# Mutating a nanobody against an AbiEi antitoxin domain protein

The target is the transcriptional regulator AbiEi antitoxin N-terminal domain-containing protein from Hyphomicrobiales.

Target sequence: MQAPGRQQDFWSVTLSSPERAYLEVLMDVPETVSFEHANQLLQGMTTLSPRRMEQLLRKCTSVKVRRLFYWMAERNNYAWFKKLPAPKALDALGLGSGNRVLAKDGRLDSKYRITIPEEMWTAPALTTDKSAS

Starting nanobody, numbered sequentially along the chain: QVQLQESGGGLVQAGGSLRLSCAASGSLSGIILLGWYRQAPGKEREFVAGIWADGSLNYADSVKGRFTISRDNDTVYLQMNSLKPEDTAVYYCAALKRLSSGRSSIALYWGQGTQVTVSS

A model of the two together, with the target as the first chain:
Amino acid sequence: MQAPGRQQDFWSVTLSSPERAYLEVLMDVPETVSFEHANQLLQGMTTLSPRRMEQLLRKCTSVKVRRLFYWMAERNNYAWFKKLPAPKALDALGLGSGNRVLAKDGRLDSKYRITIPEEMWTAPALTTDKSAS
Amino acid sequence: QVQLQESGGGLVQAGGSLRLSCAASGSLSGIILLGWYRQAPGKEREFVAGIWADGSLNYADSVKGRFTISRDNDTVYLQMNSLKPEDTAVYYCAALKRLSSGRSSIALYWGQGTQVTVSS
Repeated sequence: MQAPGRQQDFWSVTLSSPERAYLEVLMDVPETVSFEHANQLLQGMTTLSPRRMEQLLRKCTSVKVRRLFYWMAERNNYAWFKKLPAPKALDALGLGSGNRVLAKDGRLDSKYRITIPEEMWTAPALTTDKSAS
Repeated sequence: QVQLQESGGGLVQAGGSLRLSCAASGSLSGIILLGWYRQAPGKEREFVAGIWADGSLNYADSVKGRFTISRDNDTVYLQMNSLKPEDTAVYYCAALKRLSSGRSSIALYWGQGTQVTVSS
């Protein structure tokens, strides 16, 4: 009788680092993850490795994901974000060209040239313990 | 299809302790984060603590040194010590799962929430 095969059912052996997961969440914005939900999930990622994130960004060929990344990281003002290269120093792709309509009916962010839902313009990232109940 | 069930919330005096549990069940392969978020009345939901698939732990600055996240198999715990009135919130368990297919590479699951009330 075969013993039950034990896979790591909860933690897949193909591990996803927090840095990779950061970008994977952004890949799904806005289609299956809203801007707001992405921000809620990501705002607490305060201990990422700038070196690992830079390596992943260089491998990421999606203009959308690169723009969302810089927008999200700047919005959340992470300490690790300050150690990343500016987008144009990343590689020749940088942040690409043209505007991208991500949020239908959203307002264009002129710096990152993506449309952002109006509700995100009035609610800065909350990454602190400021519980104002 | 991930189900998350929280337990352990309640009323406690300031300075006290509570331990929250989150039992995960269903299709659990591919989970890359299990963690806790909280939402106080009238406030946005905020990150509290998380365990990543590579074993990394993250804490919000507001809870570092007071809260400890840990895991035993498919159950994640949040030990909350030195509780303050500002810790009063509904605490939600969350799971981020990497899908192997299609257009969606990530699925996000939430529990129903458990109330924590810290009285002064």

All structures and binding effects here are computed rather than measured, so they may be mistaken.

## Step 1: Glycine in place of Ser104

Glycine in place of Ser104, in the nanobody's CDR3, is predicted to be tolerated. Neither version docks convincingly, so there are no contacts to compare. The starting sequence remains the template, the best design so far, on which each new mutation is made.

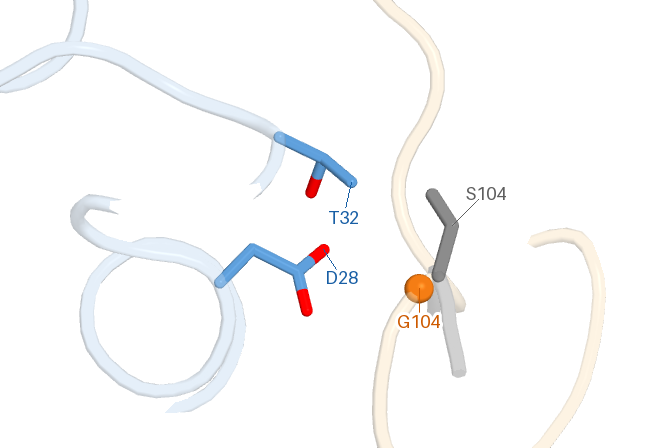
Glycine (orange) in place of Ser104 (gray), with target residues Asp28 and Thr32 (blue). The close-ups each come from a single predicted structure, whose polar contacts are dashed; the description keeps to bonds found in a majority of the models.

## Step 2: Aspartate in place of Ser56

With aspartate in place of Ser56 in CDR2, the nanobody is predicted to bind more weakly. The mutation adds a negative charge, but without a reliable complex the cause of the loss is unknown. Serine stays.

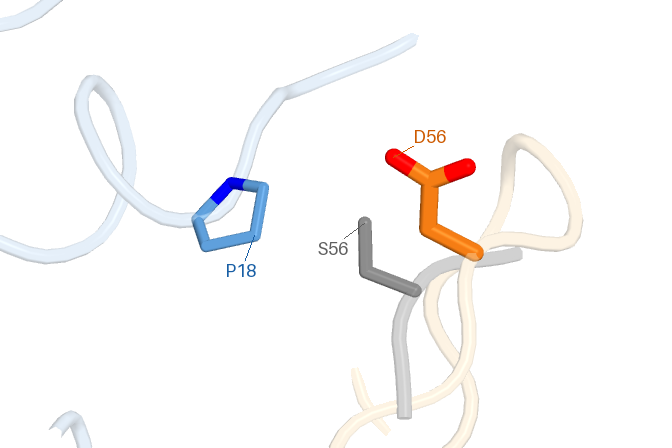
Aspartate in place of Ser56, with target Pro18.

## Step 3: Asparagine in place of Arg98

In CDR3, asparagine in place of Arg98 is predicted to be damaging. Arginine's length or positive charge may matter, although the docking is too uncertain to identify a partner. The template keeps arginine.

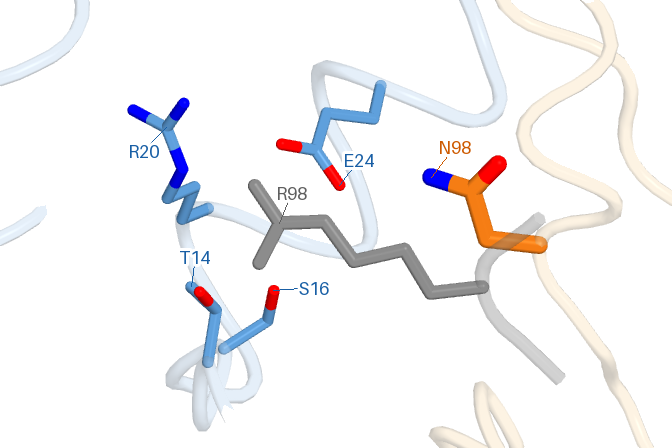
Asparagine in place of Arg98, with target Thr14, Ser16, Arg20 and Glu24.

## Step 4: Threonine in place of Leu28, alanine in place of Ser56

Threonine in place of Leu28 in CDR1, together with alanine in place of Ser56 in CDR2, leaves predicted binding about the same. There is still no dependable interface to interpret, and neither mutation is carried forward.

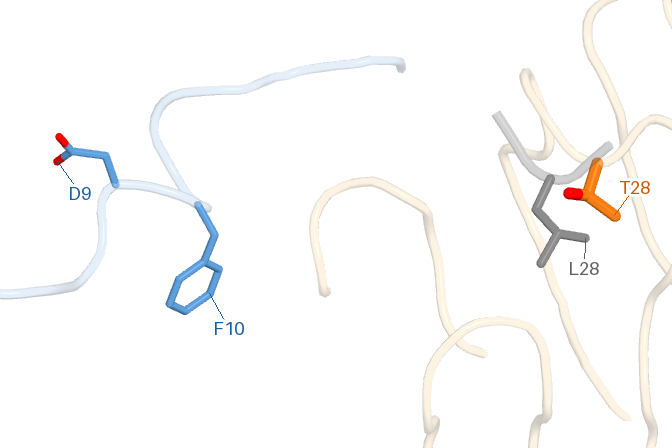
Threonine in place of Leu28, with target Asp9 and Phe10.

## Step 5: Threonine in place of Arg98

A variant with threonine in place of Arg98 is predicted to bind more weakly and is dropped. Its position on the target is unresolved. However, two short, neutral replacements have now fared poorly here, suggesting that polarity alone cannot stand in for arginine.

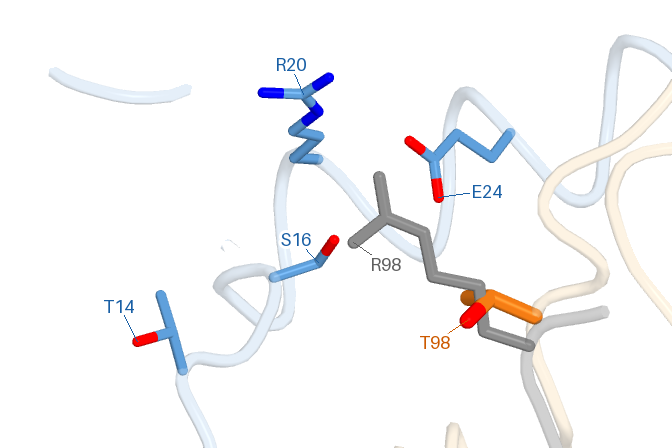
Threonine in place of Arg98, with target Thr14, Ser16, Arg20 and Glu24.

## Step 6: Lysine in place of Trp52

Lysine in place of Trp52 in CDR2 is predicted to be tolerated. Exchanging an aromatic ring system for a flexible, charged chain is drastic, but with neither design reliably docked, the result says little about this position. Tryptophan remains.

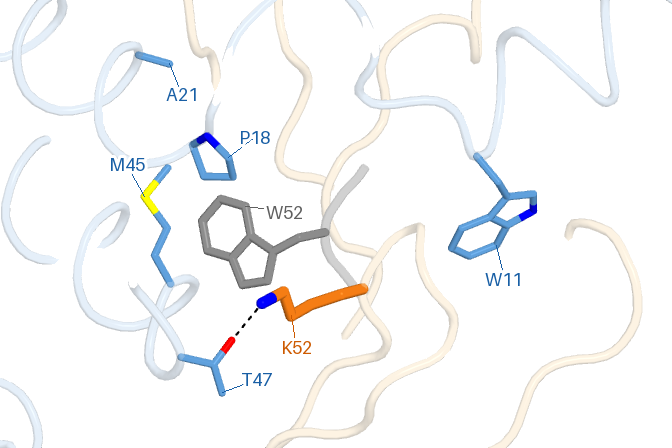
Lysine in place of Trp52, with target Trp11, Pro18, Ala21, Met45 and Thr47.

## Step 7: Proline in place of Ile32, phenylalanine in place of Leu34

Two CDR1 mutations, proline in place of Ile32 and phenylalanine in place of Leu34, are together predicted to be damaging. Proline restricts the backbone and phenylalanine adds bulk, so either might disturb the loop, but no trustworthy contacts settle the matter. Both are discarded.

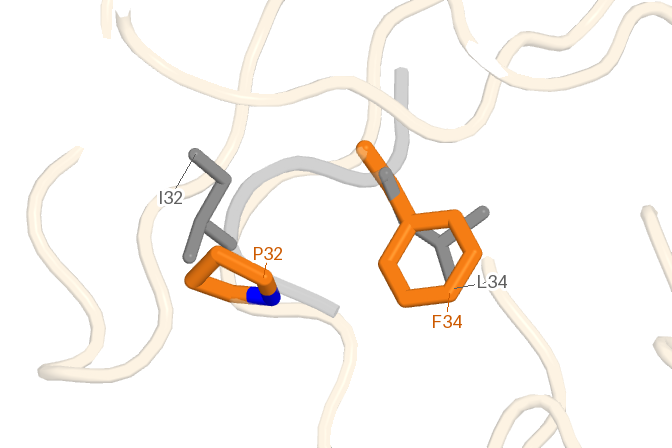
Proline in place of Ile32 and phenylalanine in place of Leu34, with the old binder overlaid on the new pose and no target residue near enough to draw.

## Step 8: Asparagine in place of Ile32, threonine in place of Asp54

Weaker binding is predicted for asparagine in place of Ile32 in CDR1 combined with threonine in place of Asp54 in CDR2. One mutation removes a hydrophobic side chain and the other a charge. The uncertain complex cannot separate their effects, and the template stands.

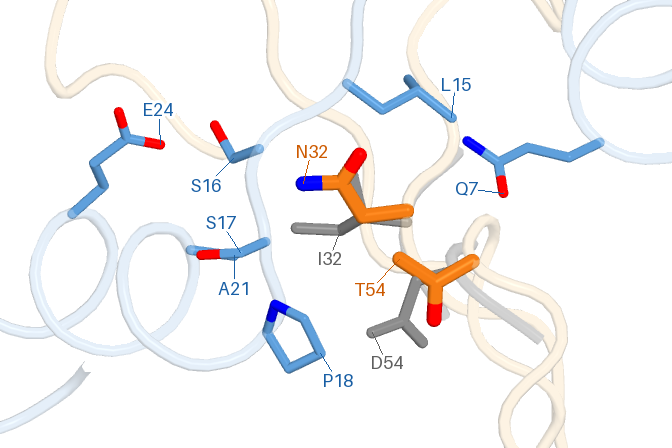
Asparagine in place of Ile32 and threonine in place of Asp54, with target residues including Ser16, Pro18, Ala21 and Glu24.

## Step 9: Lysine in place of Ile32

On its own, lysine in place of Ile32 is predicted to be tolerated. The nanobody still finds no clear seat on the target, so this does not show that a charge would suit a formed interface. Isoleucine is retained.

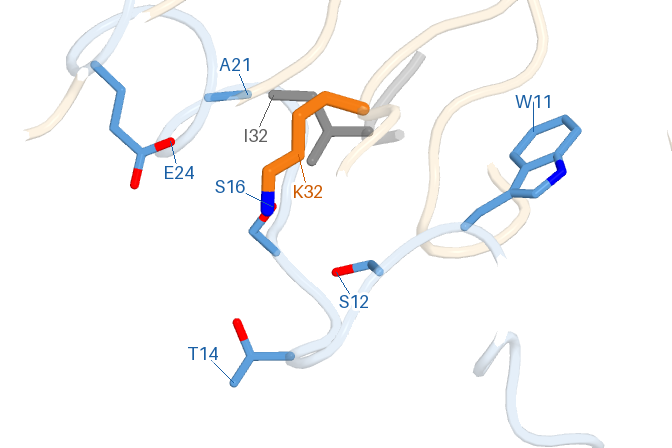
Lysine in place of Ile32, with target residues including Ser16, Ala21 and Glu24.

## Step 10: Valine in place of Ile106

Valine in place of Ile106 in CDR3 is predicted to be advantageous, and the variant becomes the template. For the first time, the nanobody has a credible placement. Val106 rests against Glu24, Val25 and Asp28 on a target helix, and forms a backbone hydrogen bond with Asp28.

Valine keeps isoleucine's branched, hydrophobic character with one carbon fewer. The smaller side chain may let the loop approach closely enough to make that bond, although there are no earlier contacts for comparison.

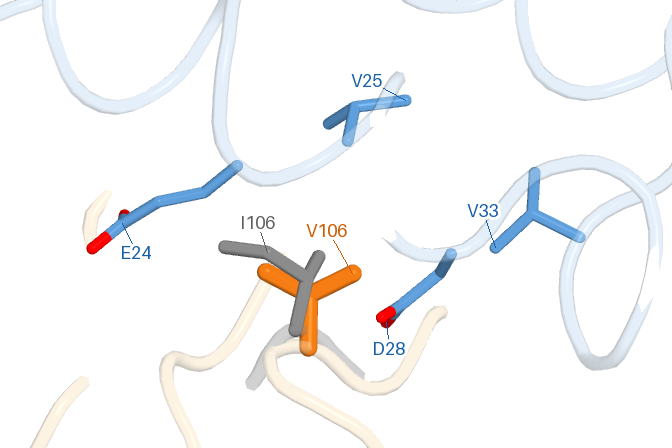
Valine in place of Ile106, with target Glu24, Val25, Asp28 and Val33.

## Step 11: Leucine in place of Ile32

With leucine in place of Ile32 in CDR1, the nanobody is predicted to bind more tightly, and the mutation is kept. Both side chains lie against target Ala21, so the contacts alone do not explain the gain. Leucine branches farther from the backbone, which may fit the small methyl group of alanine better.

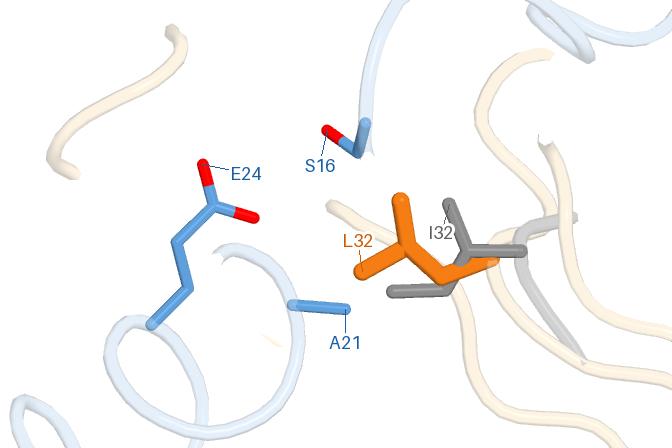
Leucine in place of Ile32, with target Ser16, Ala21 and Glu24.

## Step 12: Glycine in place of Ala53

Glycine in place of Ala53 in CDR2 is predicted to be tolerated, with no gain to carry forward. Alanine only grazes target Ser12, Val13 and Ser16, and glycine is just as lightly engaged with Trp11, Leu15 and Ser16. Elsewhere, the nanobody's Phe47 loses its packing against target Gln43, as does Val106 against target Val25, apparently at little net cost.

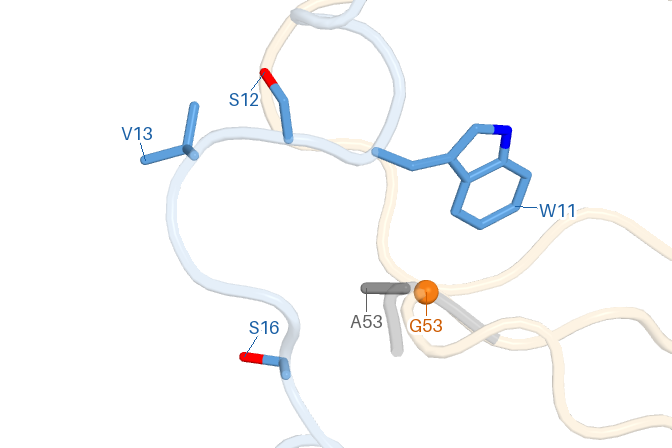
Glycine in place of Ala53, with target Trp11, Ser12, Val13 and Ser16.

## Step 13: Methionine in place of Trp52

Methionine in place of Trp52 is predicted to be severely damaging. In the template, this CDR2 tryptophan covers a hydrophobic patch formed by target Pro18, Ala21 and Met45. With methionine, the nanobody no longer docks reliably, perhaps because a thin, flexible chain cannot replace a broad, rigid ring system.

Tryptophan stays. Lysine was tolerated here in step 6, probably because that template had no settled interface to lose. Tolerance in one background need not transfer to another.

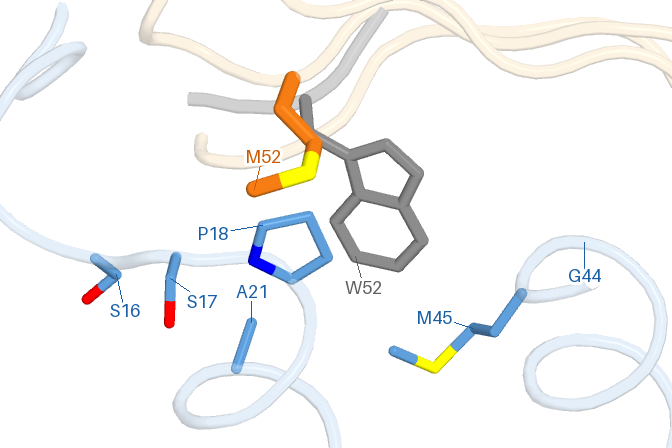
Methionine in place of Trp52, overlaid on the earlier design's pose, with target residues including Pro18, Ala21 and Met45.

## Step 14: Asparagine in place of Arg98, on the current template

Tried again, asparagine in place of Arg98 gives a nanobody predicted to bind far more weakly. The template's arginine forms a salt bridge with target Glu24 and a hydrogen bond with Ser16, despite lying near the target's positively charged Arg20. The asparagine variant has no convincing placement and is dropped. A short, neutral side chain cannot supply the salt bridge, whose benefit probably outweighs the nearby repulsion.

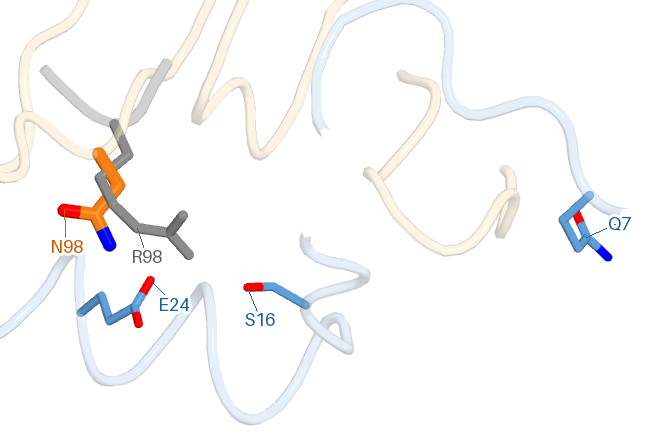
Asparagine in place of Arg98, with target Gln7, Ser16 and Glu24.

## Step 15: Phenylalanine in place of Tyr59 and Arg98

Phenylalanine in place of both Tyr59 in CDR2 and Arg98 in CDR3 is predicted to be damaging. Position 59 merely brushes target Thr46 with either ring. Phe98 leans against target Glu24 but offers neither the salt bridge nor the hydrogen bond to Ser16, and the nanobody's Leu32 loses its packing against target Ala21.

Losing arginine is the likelier cause, given the other results at position 98, though this pair does not isolate it. Neither mutation is kept.

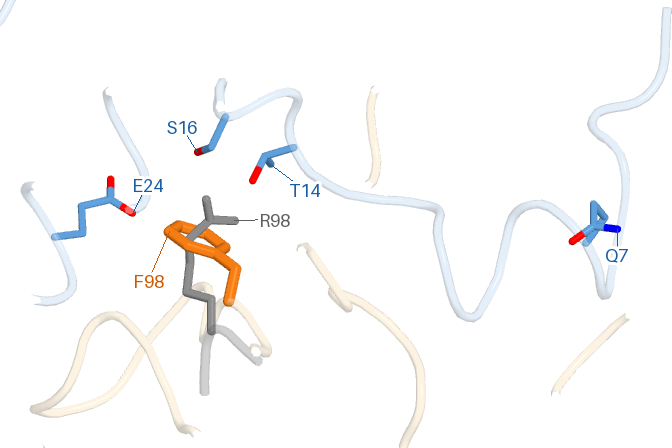
Phenylalanine in place of Arg98, with target Gln7, Thr14, Ser16 and Glu24.

## Step 16: Isoleucine in place of Ala53

Tighter binding is predicted for isoleucine in place of Ala53, which joins the template. Where alanine only skims the target, isoleucine packs against Ser16 in a target loop. Since glycine made little difference, a plausible reading is that both small residues leave a gap that the larger side chain can fill.

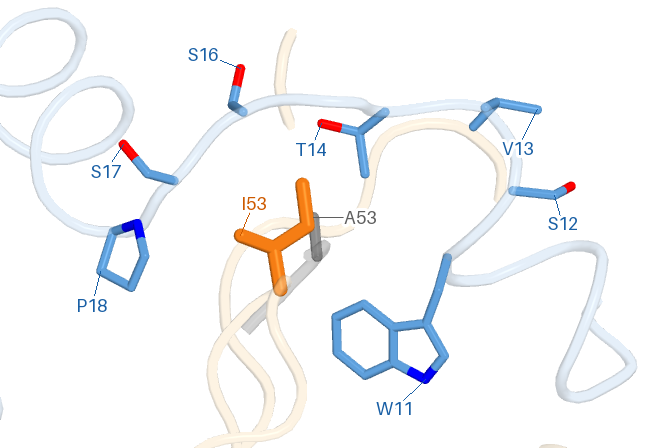
Isoleucine in place of Ala53, with target residues including Ser12, Val13 and Ser16.

## Step 17: Glutamine in place of Asn58, isoleucine in place of Leu96

Glutamine in place of Asn58 in CDR2 and isoleucine in place of Leu96 in CDR3 are jointly predicted to be advantageous, and both are adopted. Asn58 sits against target Gly44 and hydrogen bonds to its backbone and to Thr46. Gln58, one carbon longer, bonds instead to the backbone of target Leu41 and Gln43 while contacting Leu41 and Gly44. Position 96 meets target Val25 before and after.

The whole nanobody also shifts. Its framework Tyr37 leaves target Gln40 to pack against and hydrogen bond with target His37. Framework Phe47 gives up its packing and backbone hydrogen bond with target Gln43 for a backbone bond with Gln40. Glutamine's reach may encourage this arrangement, but neither mutation can be credited alone.

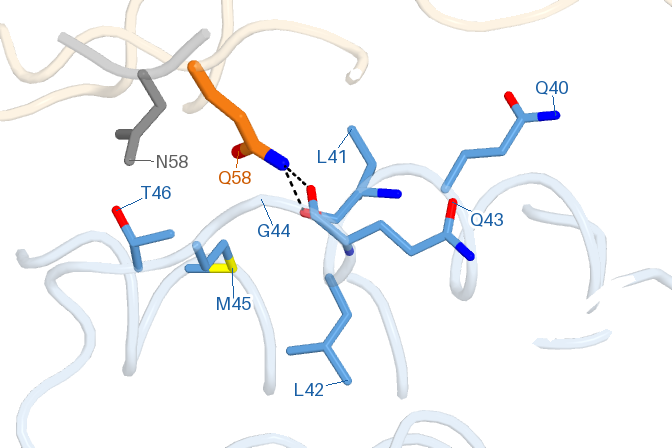
Glutamine in place of Asn58, with target residues Gln40 through Thr46.

## Step 18: Threonine in place of Ser56, methionine in place of Ser105

With threonine in place of Ser56 in CDR2 and methionine in place of Ser105 in CDR3, the nanobody is predicted to bind more tightly. Both enter the template. Position 56 stays in glancing contact with target Pro18. Met105 preserves serine's contact with target Met27 and its backbone hydrogen bond to Asp28, while adding packing against Arg6 and Asp28.

The nanobody's Arg98 also gains contact with target Leu15, and Ser100 gains a backbone hydrogen bond to target Arg6. The added contacts point toward the longer methionine as the contributor, but it is not tested separately.

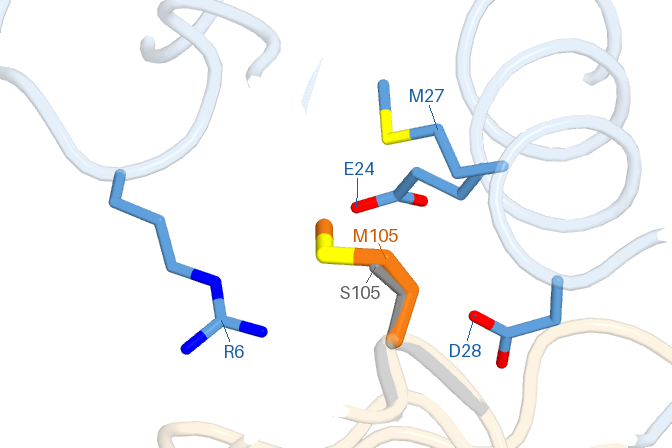
Methionine in place of Ser105, with the old binder overlaid on the new pose and target Arg6, Glu24, Met27 and Asp28.

## The resulting design

The template after step 18 is the best design overall. It carries Leu32, Ile53, Thr56, Gln58, Ile96, Met105 and Val106, has a confidently modelled interface, and is predicted to bind far more tightly than the starting nanobody.

Final sequence: QVQLQESGGGLVQAGGSLRLSCAASGSLSGILLLGWYRQAPGKEREFVAGIWIDGTLQYADSVKGRFTISRDNDTVYLQMNSLKPEDTAVYYCAAIKRLSSGRSMVALYWGQGTQVTVSS

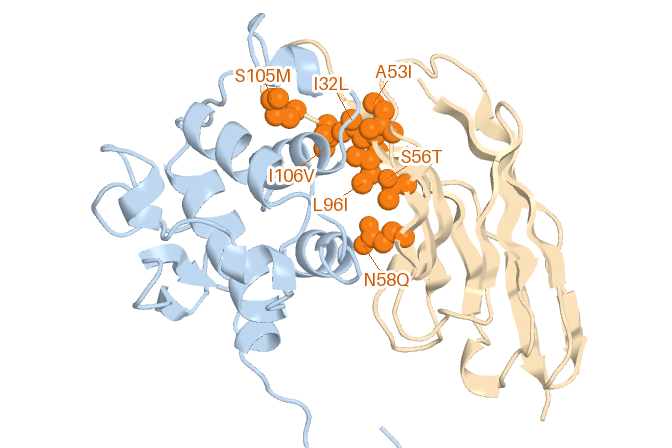
The final complex, with the target pale blue, the nanobody pale orange and side chains that differ from the start as orange spheres.

## What this target wants from a binder

The predictions most clearly favor two residues present from the start. The nanobody's Trp52 spreads a broad aromatic surface over target Pro18, Ala21, Leu41 and Met45, while Arg98 brings a long, positive side chain to target Glu24.

Around them, single mutations favor aliphatic side chains of particular shapes: leucine at 32 against target Ala21, isoleucine at 53 against target Ser16, and compact valine at 106 beside target Glu24 and Asp28. Support for glutamine at 58, bonding to the target backbone, and for methionine at 105, reaching target Arg6, comes only from pairs that include Ile96 and Thr56, respectively. The modelled interface also uses backbone hydrogen bonds from CDR3 to target Asp28, and the framework aromatics Tyr37 and Phe47 against target His37, Gln40 and Leu41.

The predictions argue against neutral replacements for Arg98 and against trading Trp52 for a slender chain once an interface has formed. Less certainly, they disfavor aspartate at 56, the pairing of Pro32 with Phe34, and that of Asn32 with Thr54, all tested before the nanobody had a dependable position on the target.